The target was a molybdopterin synthase sulfur carrier subunit from the Bacteroidota/Chlorobiota group: MATIQIPTPLRKYTNQQSKIEVQENNVEKAIQQLVSEYPEIKENLLDENGNIRSYINVFVGDNNIKSLDKEQTVIKEHDLVNIVPAIAGGSHYYQPCIEC

The starting binder was a nanobody of 113 residues: QVQLQESGGGLVQPGGSLRLSCAASGTTVSNKPLGWYRQAPGKERELVASILFHDVTLYAESVEGRFTISRDNVKNTLYLQMNSLKPEDTAMYYCRDLETGSWGQGTQVTVSS

Modelled complex:
Amino acid sequence: MATIQIPTPLRKYTNQQSKIEVQENNVEKAIQQLVSEYPEIKENLLDENGNIRSYINVFVGDNNIKSLDKEQTVIKEHDLVNIVPAIAGGSHYYQPCIEC
Amino acid sequence: QVQLQESGGGLVQPGGSLRLSCAASGTTVSNKPLGWYRQAPGKERELVASILFHDVTLYAESVEGRFTISRDNVKNTLYLQMNSLKPEDTAMYYCRDLETGSWGQGTQVTVSS
Repeated sequence: MATIQIPTPLRKYTNQQSKIEVQENNVEKAIQQLVSEYPEIKENLLDENGNIRSYINVFVGDNNIKSLDKEQTVIKEHDLVNIVPAIAGGSHYYQPCIEC
Repeated sequence: QVQLQESGGGLVQPGGSLRLSCAASGTTVSNKPLGWYRQAPGKERELVASILFHDVTLYAESVEGRFTISRDNVKNTLYLQMNSLKPEDTAMYYCRDLETGSWGQGTQVTVSS
């Protein structure tokens, strides 16, 4: 199973859990499982069309999914999926190379 | 057209307090993802605090417990209450609309004896 790591300010919506195990094999389905189990987190993660909000960054390991297959990014067993809201500046996660 | 204008910066002694304001026009602050950022000389701009949907708040570790982000929907204004200020908090402070990426002009905070 893979793990979604919940940012601290959203843990009130996941019964104070910092990590949620998921059985799904891509980011989209993993987030859908999370939102299904914890509906109150949905508005801060997904827009009205069900897309991940532009200011929410999702990482599989060290890689931002924007540099991978986005919502279709494959998740393997033991992968860590990090949800990181409101990143700015170069001292945090850096934006992946667009040209690569 | 969205405009953000910061105010409330100034010179303060270590341990002092300031409240920054970010007045919005052309948009509402109500239930909008907004943030405060800062940039010290020679450093990159960094997140200080954000307020998301349903007033979910996030703080940089360096300011947790000292700073409080809030909003006043009647005045259409975002606030940053800064307590127990340290010299390392000296920076230009900016508000940001996280959905559009728009920045304010900034307000200087200087913590010095």

The site included target Pro9, Leu10 and Tyr13 on one helix, Glu43 and Asn44 on another, Arg53 and Tyr55 in a loop, and the stretch from Pro85 to Ala88. The binder's CDR2 loop met it through Phe53, His54, Val56 and Leu58. Pro33 in CDR1 and Leu98 and Glu99 in CDR3 lay against target Tyr55, while framework residues Tyr37 and Leu47 reached target Ala88 and Ala86, respectively. Numbering ran sequentially along each chain, without an antibody scheme.

All structures and outcomes here were computed predictions, not measurements. Each mutant was made from, and compared with, the best design so far, called the parent.

The first mutant changed binder Phe53 to Pro, and was predicted to be a worse binder than the parent. Phenylalanine had rested against target Glu43, Asn44 and Arg53, with a backbone hydrogen bond to Asn44. Proline kept only the Glu43 contact, and a new hydrogen bond from binder Asn31 to that glutamate apparently did not compensate. With neither an aromatic ring nor a backbone NH, proline probably had too little to offer.

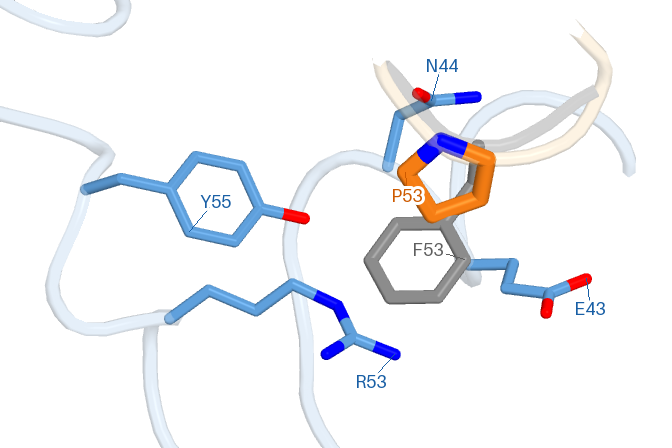
Binder Phe53 to Pro, with the old side chain gray, the new one orange, and target Glu43, Asn44, Arg53 and Tyr55 blue. The close-ups each come from a single predicted structure, whose polar contacts are dashed; the text goes by what most predictions agree on, which may be fewer bonds.

Swapping binder Leu58 to Val in CDR2 was computed to be beneficial. Both side chains touched target Pro9 and Pro85, so the contacts alone did not explain the gain. Valine, shorter and less flexible, may have settled more easily against the nonpolar proline rings. This mutant became the parent.

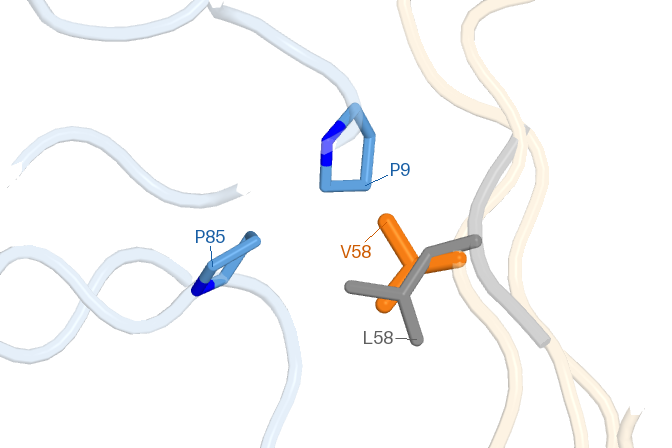
Binder Leu58 to Val beside target Pro9 and Pro85.

Compared with that parent, the binder carrying His54 to Phe and Gly101 to Asp showed a gain in predicted affinity. Histidine had hydrogen-bonded to target Glu43, whereas phenylalanine simply lay against it. Position 101, in CDR3, made no lasting contact in either form. The hydrogen bond thus seemed dispensable, although neither swap could be credited alone. Both were carried forward.

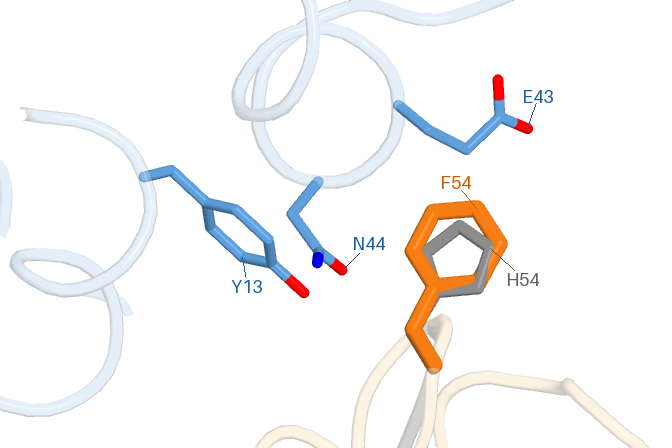
Binder His54 to Phe near target Tyr13, Glu43 and Asn44.

The calculations indicated that Leu52 to Tyr with Phe54 to Asp, both in the binder's CDR2, strongly disfavored complex formation. Leu52 had only grazed target Asn44, Tyr55 and Pro85. Tyrosine pressed against target Tyr55, Pro85 and Ala86 and hydrogen-bonded to the Ala86 backbone, while binder Leu47 lost its contact with that alanine. Asp54 exchanged packing on target Glu43 for a salt bridge to Lys12 and a hydrogen bond to Tyr13. The new bonds may not have repaid the cost of crowding or of stripping water from polar groups, and the parent was kept.

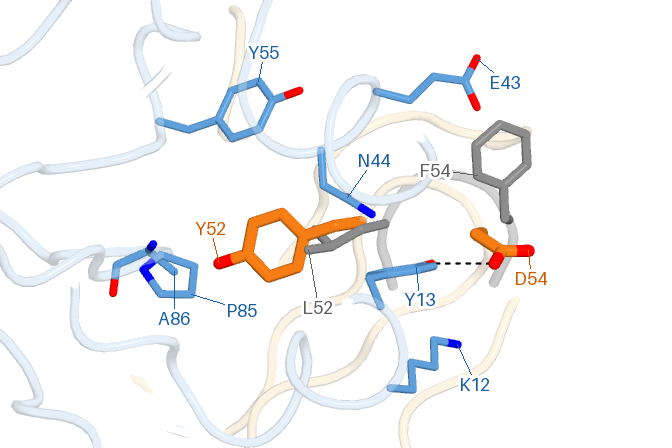
Binder Leu52 to Tyr and Phe54 to Asp among target Lys12, Tyr13, Glu43, Tyr55, Pro85 and Ala86.

The mutant combining Pro33 to Leu in CDR1 with Glu99 to Tyr in CDR3 was predicted to be a far worse binder. In the parent, Pro33 lay on target Tyr55, and binder Glu99 by now formed a salt bridge with target Arg53. The mutant could not be placed reliably on the target, so its contacts were unknown. Losing the rigid proline, the negative charge or both could have been responsible.

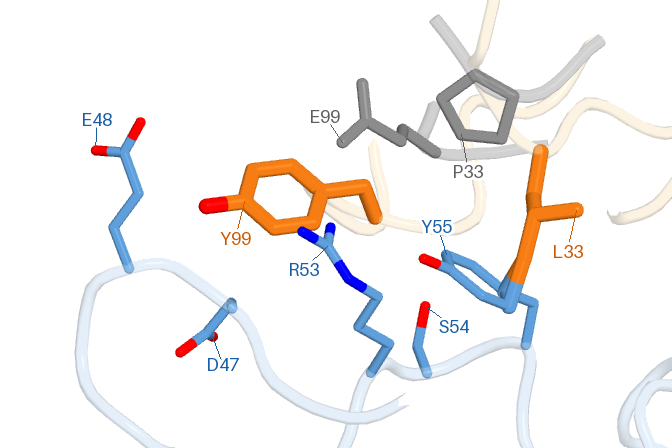
Binder Pro33 to Leu and Glu99 to Tyr near target Arg53, Ser54 and Tyr55.

For binder Phe53 to Tyr together with Arg96 to Gln, the computed verdict was strongly detrimental. Tyrosine preserved the phenylalanine's contacts and added a hydrogen bond to target Arg53. In CDR3, Arg96 had brushed target Ile87 and Ala88, whereas glutamine made no persistent contact. These small differences did not account for so large a loss, and the blame could not be assigned to either swap.

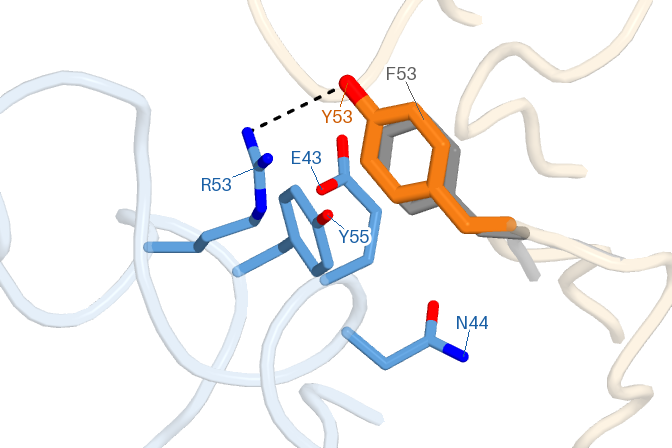
Binder Phe53 to Tyr with target Glu43, Asn44, Arg53 and Tyr55.

Relative to the parent, the binder carrying Phe53 to Trp alone showed a large loss of predicted affinity. The phenylalanine's fit against target Glu43, Asn44 and Arg53 gave way to a complex with no dependable arrangement. Aromatic character was evidently not sufficient, and the larger indole ring may have been too bulky for the space.

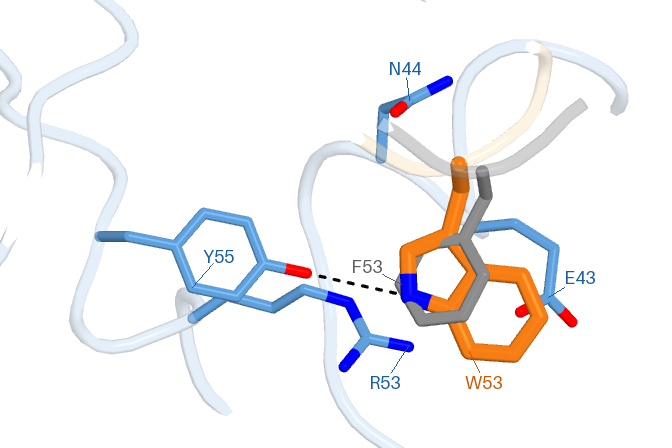
Binder Phe53 to Trp near target Glu43, Asn44, Arg53 and Tyr55.

Modelling indicated that binder Phe53 to Arg greatly disfavored the complex. Arginine retained the backbone hydrogen bond to target Asn44 and formed a salt bridge with Glu43, but it gave up the ring's packing and brought a positive charge close to the target's own Arg53. Because this patch held both charges, attraction to one probably came with repulsion from the other.

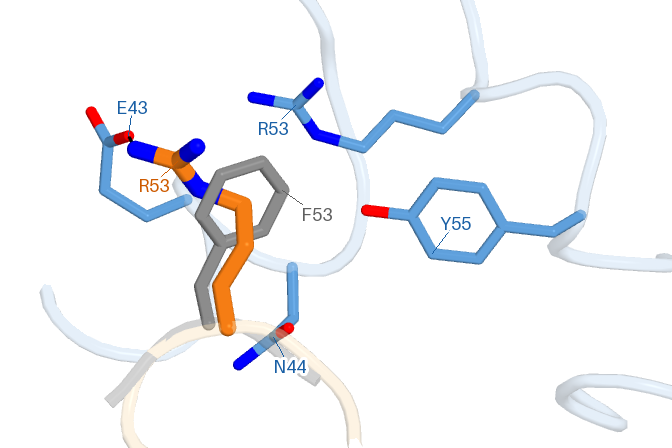
Binder Phe53 to Arg beside target Glu43, Asn44, Arg53 and Tyr55.

Binder Phe53 to Pro, repeated in the parent that now held Phe54, Val58 and Asp101, was predicted to give a much worse binder. The packing and backbone hydrogen bond of phenylalanine were lost, proline only skimmed target Asn44 and Tyr55, and the nanobody shifted on the target. The movement suggested that Phe53 helped to set the position of the whole binder.

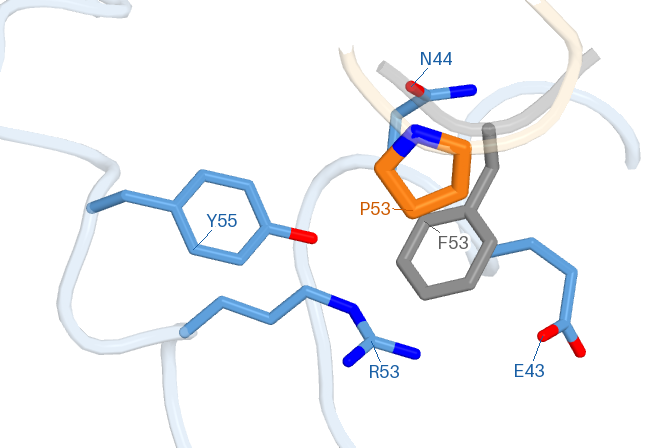
Binder Phe53 to Pro with target Glu43, Asn44, Arg53 and Tyr55.

The swap of binder Thr57 to Val, in CDR2, was calculated to be beneficial. Either residue made only glancing contact with target Pro9, but elsewhere binder Tyr37 gained packing against target Ala86. Valine has nearly the shape of threonine, with a methyl in place of the hydroxyl, so the benefit may have come indirectly from a small change in how the loop sat. Val57 passed into the parent.

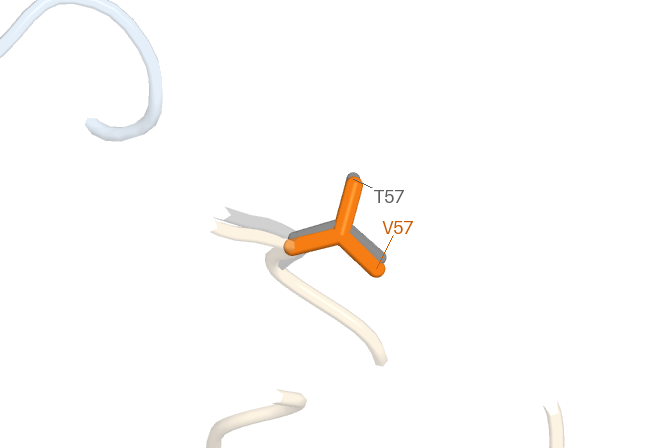
Binder Thr57 to Val, with no target residue near enough to be drawn.

Against this parent, the binder carrying Tyr59 to Arg in CDR2 and Thr100 to Ser in CDR3 gained predicted affinity. Tyr59 had made no stable contact, while arginine lightly touched the target's Glu99. Position 100 held no lasting contact before or after. A weak attraction between opposite charges was plausible, but the contact was slender evidence and the swaps were not tested separately. Both were retained.

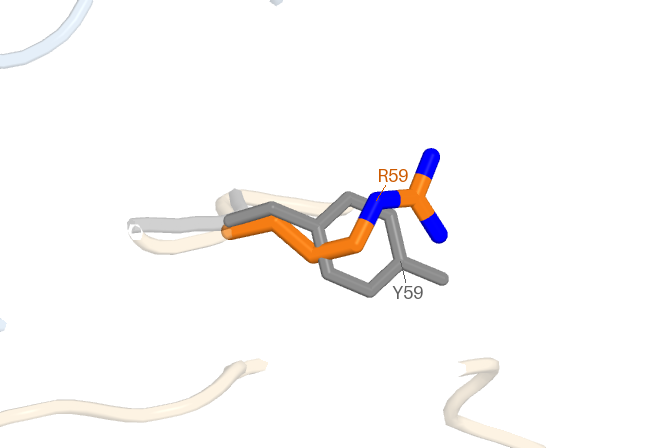
Binder Tyr59 to Arg, with no target residue close enough to appear.

The mutant with Pro33 to Val and Leu52 to Ala was expected to be a far poorer binder than the new parent. Binder Pro33 had rested on target Tyr55, and Leu52 had lain at the fringe of target Asn44, Tyr55 and Pro85. No trustworthy pose emerged afterward. Removing the proline ring and shortening the leucine may have loosened the surface that received Tyr55, though their separate effects were unknown.

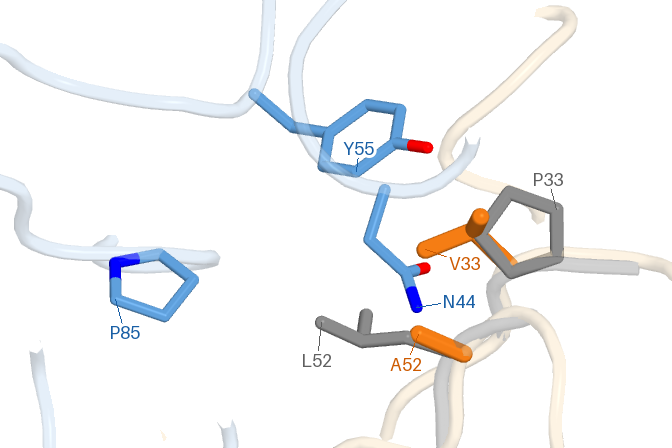
Binder Pro33 to Val and Leu52 to Ala, laid onto the parent's pose beside target Asn44, Tyr55 and Pro85.

Pairing binder Phe53 to Asn with Glu99 to Val was computed to be highly detrimental. Asparagine replaced the phenylalanine's contacts with a hydrogen bond to target Tyr55. Valine lost the salt bridge to target Arg53 and scarcely reached Tyr55, against which binder Leu52 now packed. Both swaps withdrew a partner from target Arg53, and the added contacts with Tyr55 seemed a poor exchange.

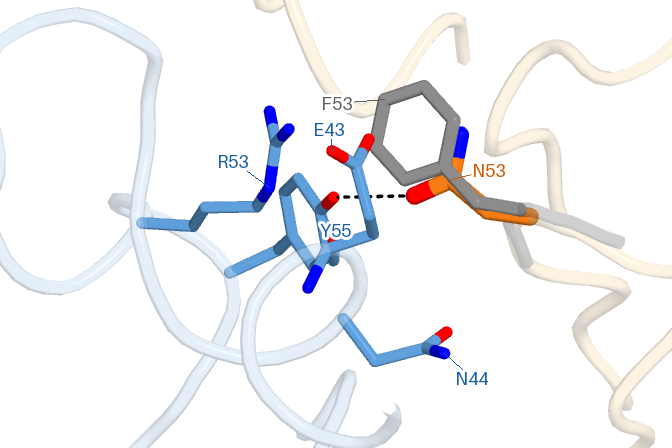
Binder Phe53 to Asn near target Glu43, Asn44, Arg53 and Tyr55.

In comparison with the parent, the binder carrying Leu52 to Asn and Leu98 to Tyr suffered a large loss of modelled affinity. Leu98 had packed against target Tyr55 and Ala86, with Leu52 lightly touching the same region. The mutant's placement was too uncertain to define new contacts. A polar amide at 52 or a bulkier ring at 98 could each have upset this largely nonpolar fit.

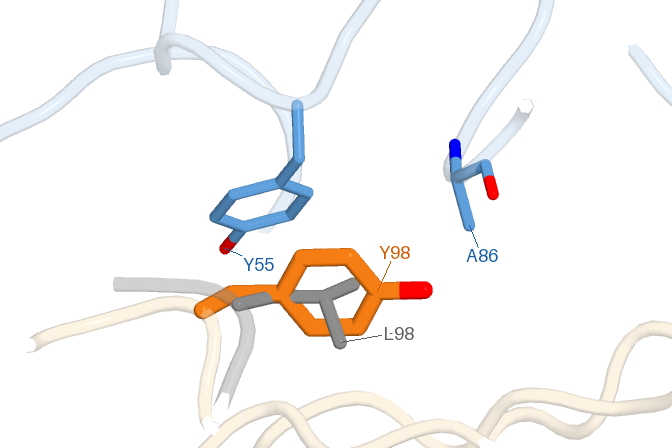
Binder Leu98 to Tyr, laid onto the parent's pose beside target Tyr55 and Ala86.

The calculations showed binder Pro33 to Trp, made alone, to be strongly unfavorable to complex formation. Proline had offered target Tyr55 a compact ring, whereas tryptophan left the binder without a convincing pose. This mutant isolated position 33 and agreed with the paired swaps that had put leucine or valine there. Proline often packs well on aromatic rings and also restrains the backbone, and either property may have mattered.

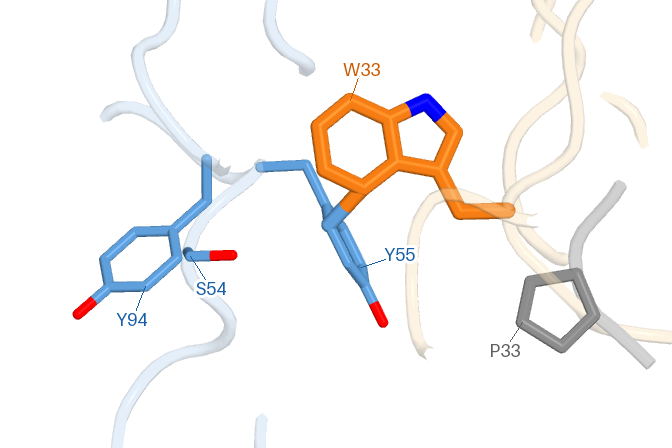
Binder Pro33 to Trp near target Ser54, Tyr55 and Tyr94.

The CDR2 mutant Val56 to Gln was predicted to bind far less well than the parent. Valine had nestled against target Pro9, Leu10 and Tyr13, and with glutamine the complex could not be modelled with confidence. A longer side chain ending in an amide was probably ill suited to this hydrophobic patch, where it would have had to shed water with few hydrogen bonds in return.

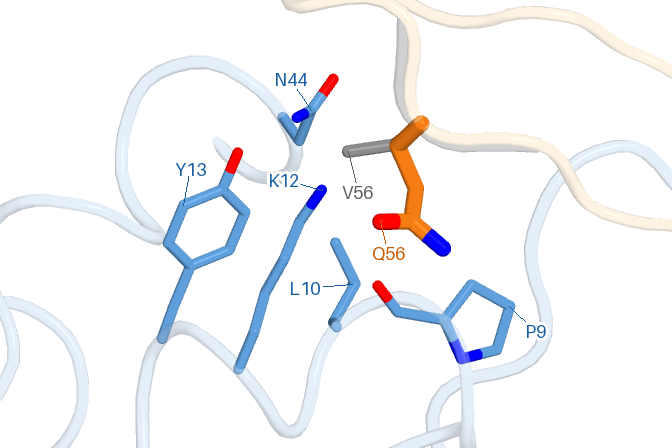
Binder Val56 to Gln, laid onto the parent's pose near target Pro9, Leu10 and Tyr13.

For binder Phe53 to Arg combined with Val58 to Ile, the predicted effect was detrimental. Arginine again kept the backbone hydrogen bond to target Asn44 and traded ring packing for a salt bridge to Glu43, close to the like charge of target Arg53. Isoleucine kept the valine's contacts with target Pro9 and Pro85. Binder Leu52 and Glu99 gained packing on target Tyr55, and binder Arg96 hydrogen-bonded to the backbone of target Ile87. The loss was milder than with arginine alone, but the parents differed, so isoleucine could not be given the credit. Neither swap was kept.

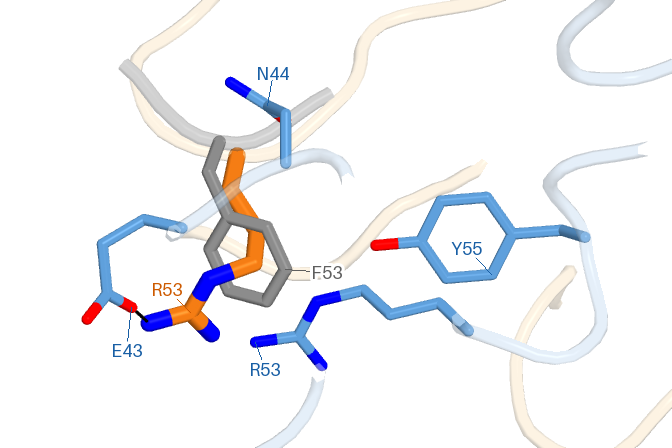
Binder Phe53 to Arg with target Glu43, Asn44, Arg53 and Tyr55.

The best design overall carried His54 to Phe, Thr57 to Val, Leu58 to Val, Tyr59 to Arg, Thr100 to Ser and Gly101 to Asp. Its interface was modelled with confidence, and it was predicted to bind far better than the starting nanobody.

Its sequence was: QVQLQESGGGLVQPGGSLRLSCAASGTTVSNKPLGWYRQAPGKERELVASILFFDVVVRAESVEGRFTISRDNVKNTLYLQMNSLKPEDTAMYYCRDLESDSWGQGTQVTVSS

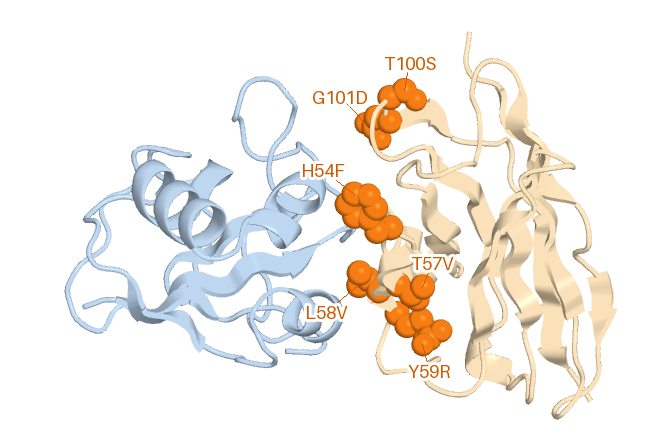
The whole final complex, with the target pale blue, the binder pale orange and the side chains that differ from the start as orange spheres.

Against this target, the predictions favored a mostly nonpolar binding face with closely matched side chain sizes. In CDR2, that meant Phe53 against target Glu43, Asn44 and Arg53, with its backbone hydrogen bond intact, and small hydrophobic residues at 56 and 58 around target Pro9. Val57 helped despite minimal contact, while Phe54 and Arg59 were each favored as part of a pair of swaps. The rest of the interface rested on binder Pro33 and Leu98 against target Tyr55, binder Tyr37 and Leu47 at target Ala86, and an acidic binder residue at 99 opposite target Arg53. The two framework positions were never varied, and 98 and 99 only alongside other swaps.

The predictions disfavored every mutant that replaced binder Pro33, Leu52 or Phe53, although Leu52 was never changed alone. They also argued against a long polar residue at 56 and a positive charge beside target Arg53. Extra hydrogen bonds and salt bridges did not rescue mutants that disturbed the existing packing, and the predicted gains came from modest changes around it.